Biochemist: The target is a BlaI/MecI/CopY family transcriptional regulator from Alphaproteobacteria: MTPLPNPPELILLKALWAHGDMPVRRLHDVCASDLGWSFSSTRKTIDRMADKGFVSVHKGSGPAKVSARVSKTTTLARMARAFFGQVLEVDGPLPATAFSGSRLLSDEELDELEGLLDLRDH

The starting nanobody, numbered sequentially: QVQLQESGGGLVQAGGSLRLSCAASGRTDSSTPMGWFRQAPGKEREFVATVISLFDITVYADFVKGRFTLSRDNAKNMVYLQMNSLKPEDTAVYYCGAFVFDSSSSSNLYTPYWGQGTQVTVSS

Structural biologist: All structures and binding outcomes here are computed, not measured.

Biochemist: The first design changes the binder's Thr50 to Glu and Asp56 to Thr, both in CDR2. Thr50 rests against target Phe83, and Asp56 hydrogen-bonds to target Arg103's backbone. Is predicted binding improved?

Structural biologist: It appears not; it worsens, and the model cannot place the binder reliably. Burying a charge beside Phe83 could be costly, but either change may be responsible.

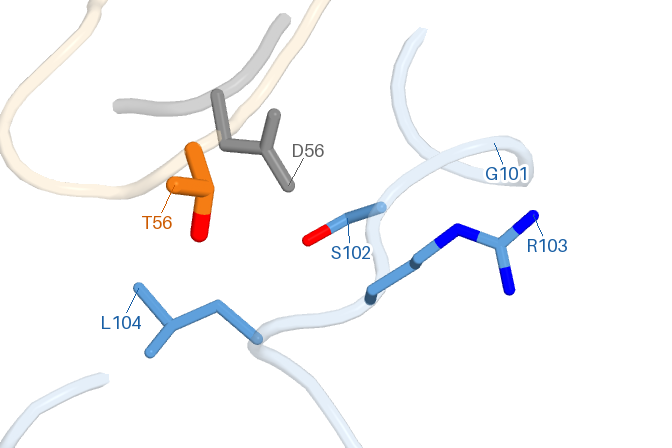
Asp56 to Thr near target Ser102, Arg103 and Leu104, with the old side chain gray, the new orange and target residues blue. In every panel, a dashed line is a polar contact in that particular model; the description keeps to bonds found in a majority of the models.

Biochemist: Back on the starting binder, CDR3's Leu109 grazes target Gln86. Does Leu109 to Phe do anything to predicted binding?

Structural biologist: Not really. The ring also only brushes Gln86, so its bulk apparently goes unused.

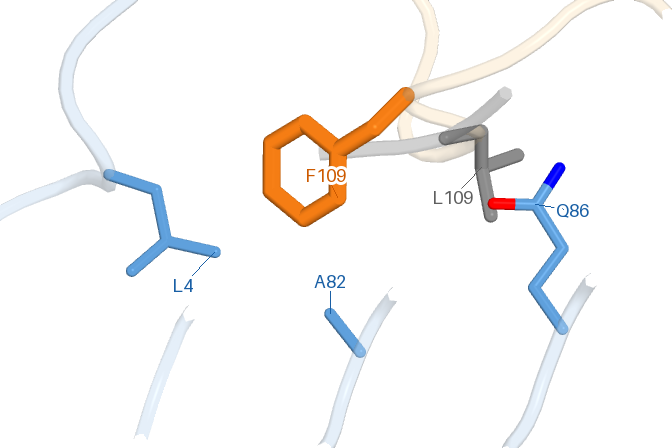
Leu109 to Phe near target Leu4, Ala82 and Gln86.

Biochemist: CDR2's Ile57 leans on target Phe99. Summarise the predicted consequence of Ile57 to Asp.

Structural biologist: Essentially unaltered binding. Asp57 meets target Gly101 instead, and new hydrophobic contacts from binder Ile52 and Leu54 may compensate.

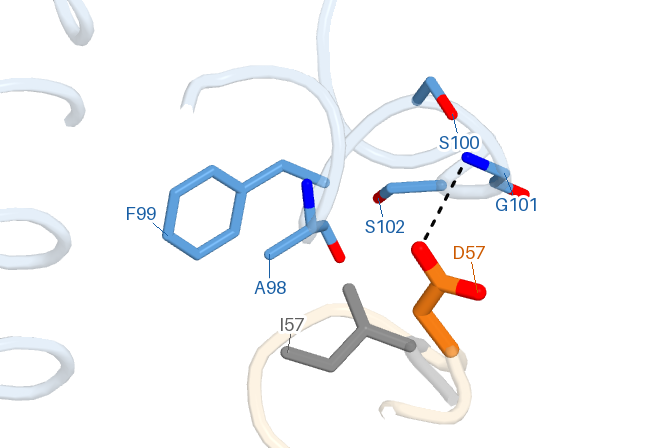
Ile57 to Asp beside target Phe99 and Gly101.

Biochemist: CDR3's Ser106 has no lasting target contact. Does Ser106 to Ala tighten or loosen the modelled complex?

Structural biologist: Neither. Alanine stays clear too, so the hydroxyl seems dispensable.

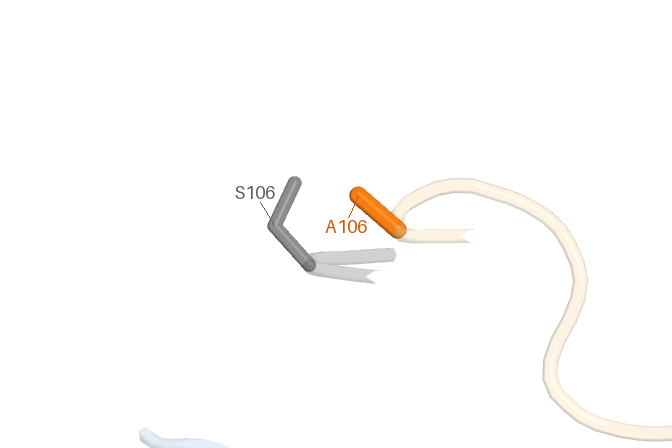
Ser106 to Ala, with no target residue close enough to draw.

Biochemist: Neighbouring Ser107 also lacks a steady partner. True or false: Ser107 to Ala weakens predicted binding.

Structural biologist: False; it barely shifts. Ala107 finds no partner either, and a new hydrogen bond from binder Asn108 to target Thr2's backbone brings no evident benefit.

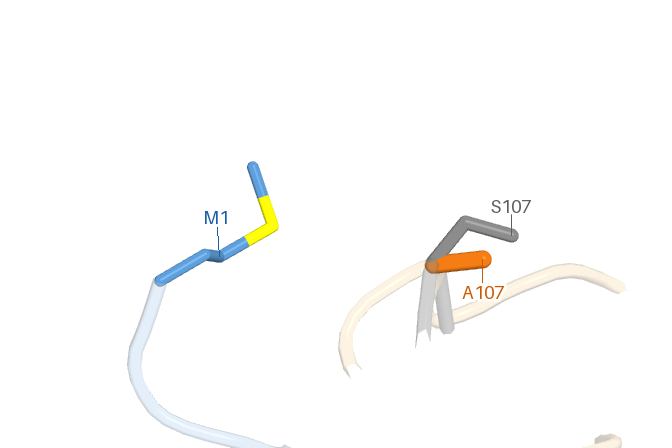
Ser107 to Ala near target Met1.

Biochemist: CDR2's Val59 touches target Phe84 and Ala98, while CDR3's Ser103 skims target Asn6. Do Val59 to Ala and Ser103 to Asp together improve the prediction?

Structural biologist: It appears so, and this becomes the running best. Ala59 keeps only Ala98, while Asp103 lies against Asn6 and hydrogen-bonds to it. A carboxylate suits that amide, though neither change can be credited separately.

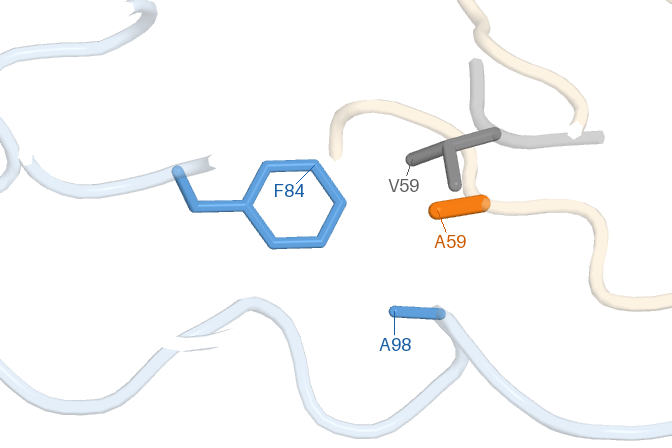
Val59 to Ala beside target Phe84 and Ala98.

Biochemist: Next come Ser106 to Ala, still away from the target, and Tyr110 to Asn. CDR3's Tyr110 contacts target Phe83 and makes a backbone hydrogen bond to Gln86. Does the pair affect predicted binding?

Structural biologist: Yes, it weakens it. Asn110 keeps the hydrogen bond but loses Phe83. Since Ser106 to Ala alone is neutral on the starting binder, the missing ring is the likelier cause.

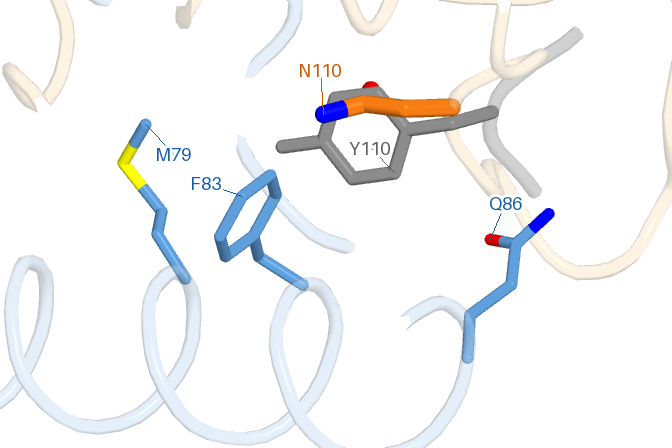
Tyr110 to Asn near target Met79, Phe83 and Gln86.

Biochemist: Leu109 still just grazes target Gln86. What is the predicted consequence of Leu109 to Gly?

Structural biologist: Enhanced binding, and a new running best. Gly109 hardly meets Gln86 either, but CDR2 gains contacts, including a backbone hydrogen bond between binder Tyr60 and target Ala98. Glycine's flexibility may let the binder settle differently.

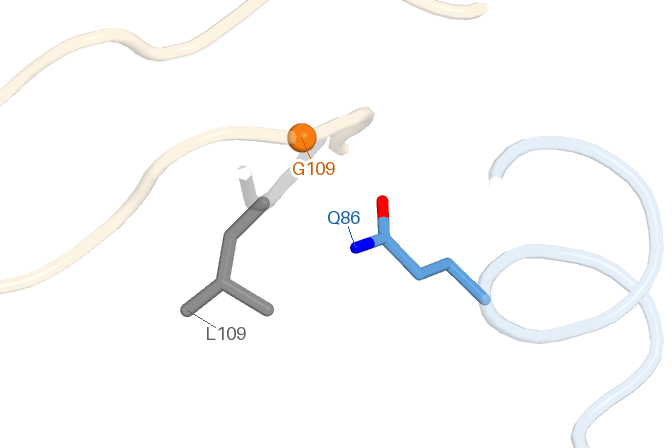
Leu109 to Gly near target Gln86.

Biochemist: CDR3's Asn108 lies against target Pro3 and Leu4, hydrogen-bonding to Leu4's backbone. Does Asn108 to Val tighten or loosen the modelled complex?

Structural biologist: It loosens it. Val108 touches target Gln86 instead, and binder Asp103 loses target Asn6. Valine's side chain cannot hydrogen-bond, which probably unmoors the loop from the target's N-terminal segment.

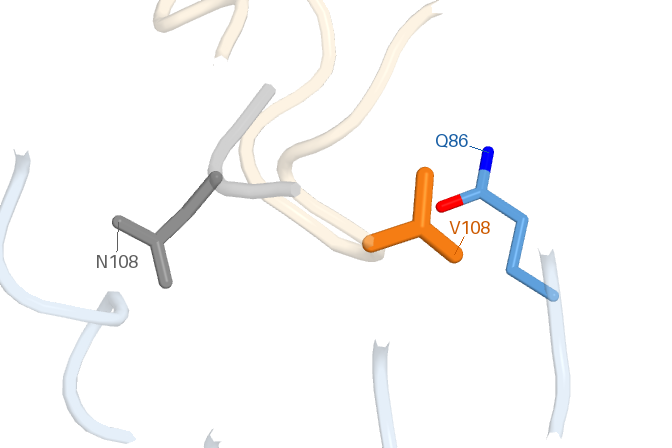
Asn108 to Val near target Gln86, with the old binder laid onto the new pose.

Biochemist: CDR2's Ile52 now only brushes target Met79. True or false: Ile52 to His weakens predicted binding.

Structural biologist: False; it stays about level. His52 reaches target Phe83, but the pose shifts, and gains and losses elsewhere may cancel. The running best keeps isoleucine.

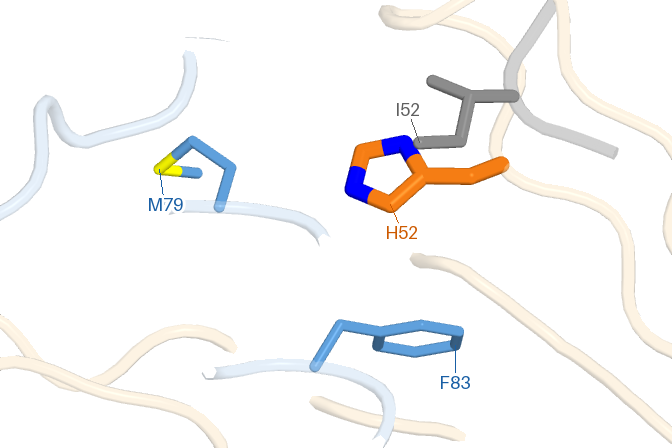
Ile52 to His near target Met79 and Phe83.

Biochemist: CDR2's Phe55 contacts target Leu10, Lys14, Trp17 and Leu76. Does Phe55 to Leu improve the prediction?

Structural biologist: It appears so, and it carries forward. Leu55 trades those partners for target Met79, and binder Ile52 reaches target Phe83. The smaller hydrophobic side chain may fit better against that helix.

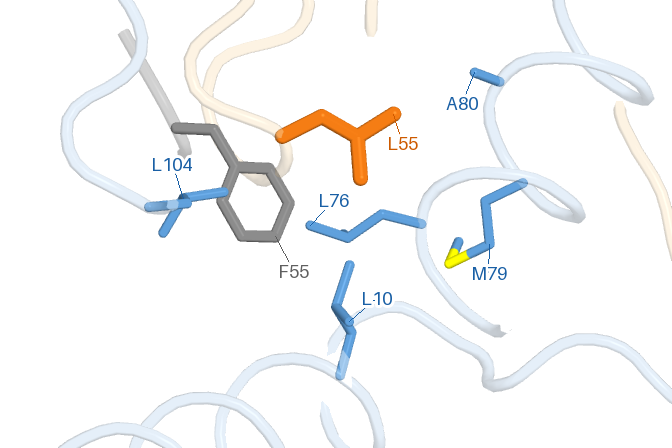
Phe55 to Leu among target Leu10, Leu76 and Met79, with the old binder laid onto the new pose.

Biochemist: With Thr50 against target Phe83 and Leu55 against target Met79, do Thr50 to Asp and Leu55 to Met affect predicted binding?

Structural biologist: Yes, they weaken it greatly. Met55 reaches target Leu76 and Ala80, with a backbone hydrogen bond to Ser102, while Asp50 stays against Phe83. I suspect the cost of stripping water from that charge, though the changes aren't separated.

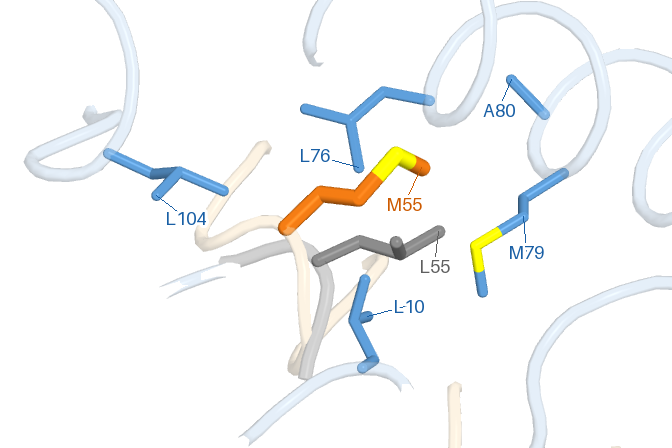
Leu55 to Met near target Leu76, Met79 and Ala80.

Biochemist: CDR3's Phe101 covers target Leu4, Pro5, Asn6 and Pro7, and Gly109 skims target Gln86. Summarise the prediction for Phe101 to Tyr with Gly109 to Leu.

Structural biologist: Reduced binding. Tyr101 keeps only Asn6 and Pro7, Leu109 presses on Gln86, and binder Asp103 loses its hydrogen bond to Asn6. Undoing the helpful glycine could explain this, so the added hydroxyl may not be at fault.

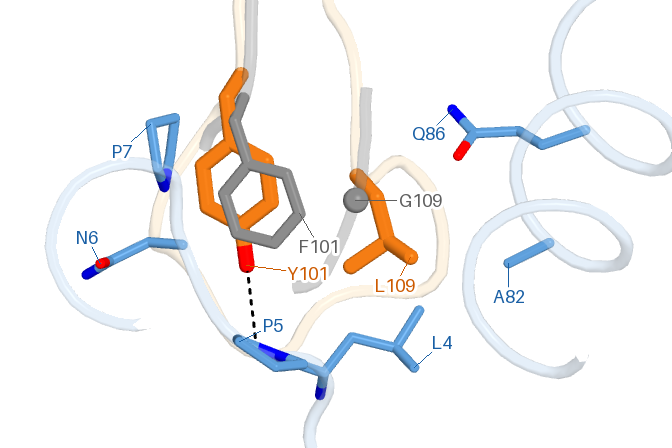
Phe101 to Tyr and Gly109 to Leu, near target Leu4 through Pro7 and Gln86.

Biochemist: From that same seat on target Leu4 through Pro7, does Phe101 to Pro alone tighten or loosen the modelled complex?

Structural biologist: It loosens it sharply. Pro101 retains just Pro7, and binder Asp103 loses its salt bridge to target Lys52. Proline probably covers too little surface and may distort the loop.

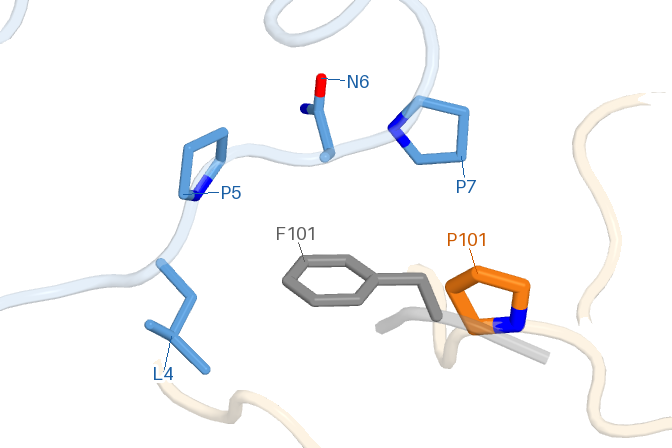
Phe101 to Pro beside target Leu4 through Pro7.

Biochemist: Ile52 touches target Phe83, and CDR3's Phe99 touches target Phe83 and Val87. True or false: Ile52 to His with Phe99 to Gly weakens predicted binding.

Structural biologist: False; it strengthens, giving a new running best. His52 keeps Phe83, while Gly99 scarcely reaches Val87. Binder Thr50 gains target Leu88, framework Phe47 gains target Val90, and framework Arg45 forms a salt bridge with target Glu89. Removing the ring may let that face approach more closely. Histidine alone is neutral in an earlier design, which points toward the glycine, though the two may cooperate.

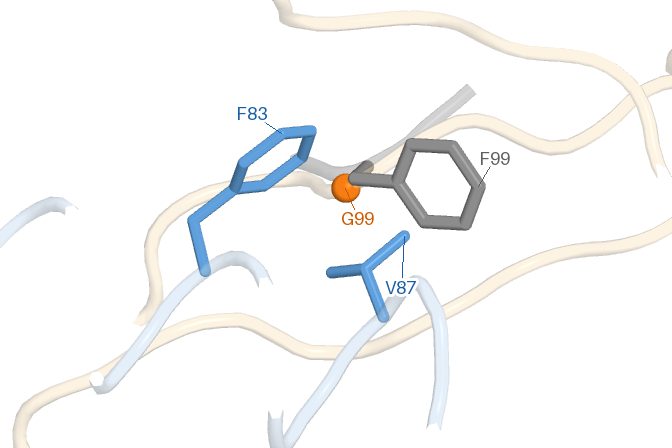
Phe99 to Gly near target Phe83 and Val87.

Biochemist: Thr50 now contacts target Phe83 and Leu88. Does Thr50 to Lys improve the prediction?

Structural biologist: It appears not; it is far worse, with no dependable binding pose. Together with the acidic variants, this suggests the hydrophobic patch tolerates neither charge.

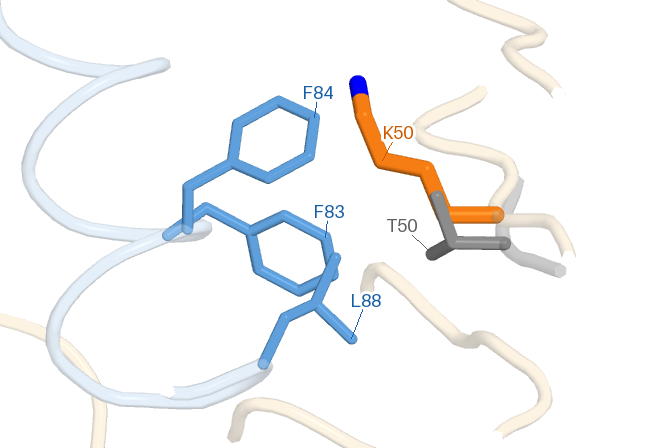
Thr50 to Lys near target Phe83, Phe84 and Leu88.

Biochemist: Tyr110 now spans target Met79, Ala82, Phe83 and Val87, with its backbone hydrogen bond to Gln86. Does Tyr110 to Thr affect predicted binding?

Structural biologist: Yes, it weakens it severely. Thr110 keeps only Val87, and the Arg45 salt bridge to target Glu89 disappears. Like asparagine, threonine seems too small to cover this helix face.

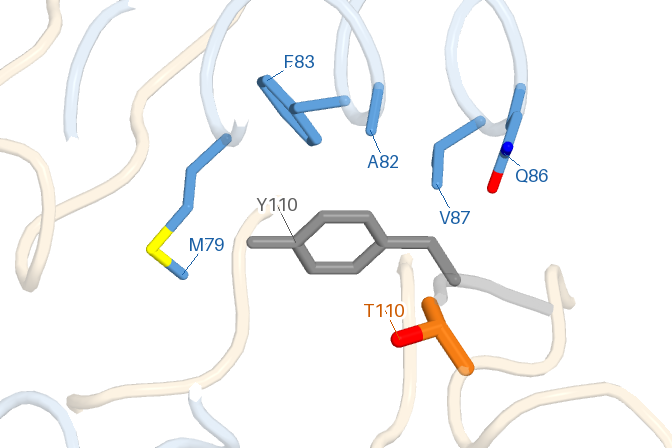
Tyr110 to Thr near target Met79, Ala82, Phe83, Gln86 and Val87.

Biochemist: Which design is best overall?

Structural biologist: The one carrying Ile52 to His, Phe55 to Leu, Val59 to Ala, Phe99 to Gly, Ser103 to Asp and Leu109 to Gly. Its interface is confidently modelled, and its predicted binding is far better than at the start: QVQLQESGGGLVQAGGSLRLSCAASGRTDSSTPMGWFRQAPGKEREFVATVHSLLDITAYADFVKGRFTLSRDNAKNMVYLQMNSLKPEDTAVYYCGAGVFDDSSSSNGYTPYWGQGTQVTVSS

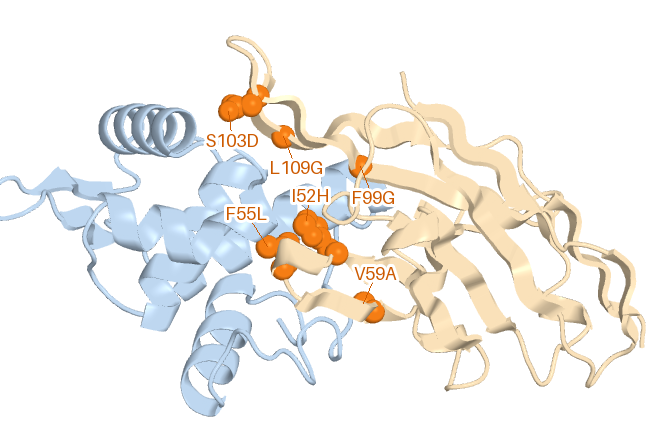
The whole final complex, target pale blue and binder pale orange, with changed side chains as orange spheres.

Biochemist: What does this target want from a binder?

Structural biologist: The predictions favor uncharged cover over its hydrophobic helix face, especially Met79, Phe83, Val87 and Leu88. On the binder, that means a large aromatic at 110, a small neutral residue at 50 and leucine at 55, supported by framework Phe37 and Phe47. Along the target's N-terminal segment, they favor the binder's Phe101 ring and Asn108 hydrogen bond, with Asp103 alongside.

More bulk is not always preferred: the best design has glycine at binder positions 99 and 109 and alanine at 59, although only 109 is isolated. Binder positions 106 and 107 appear indifferent to alanine. The predictions argue against charge at 50, shrinking 101 or 110, and giving up the amide at 108.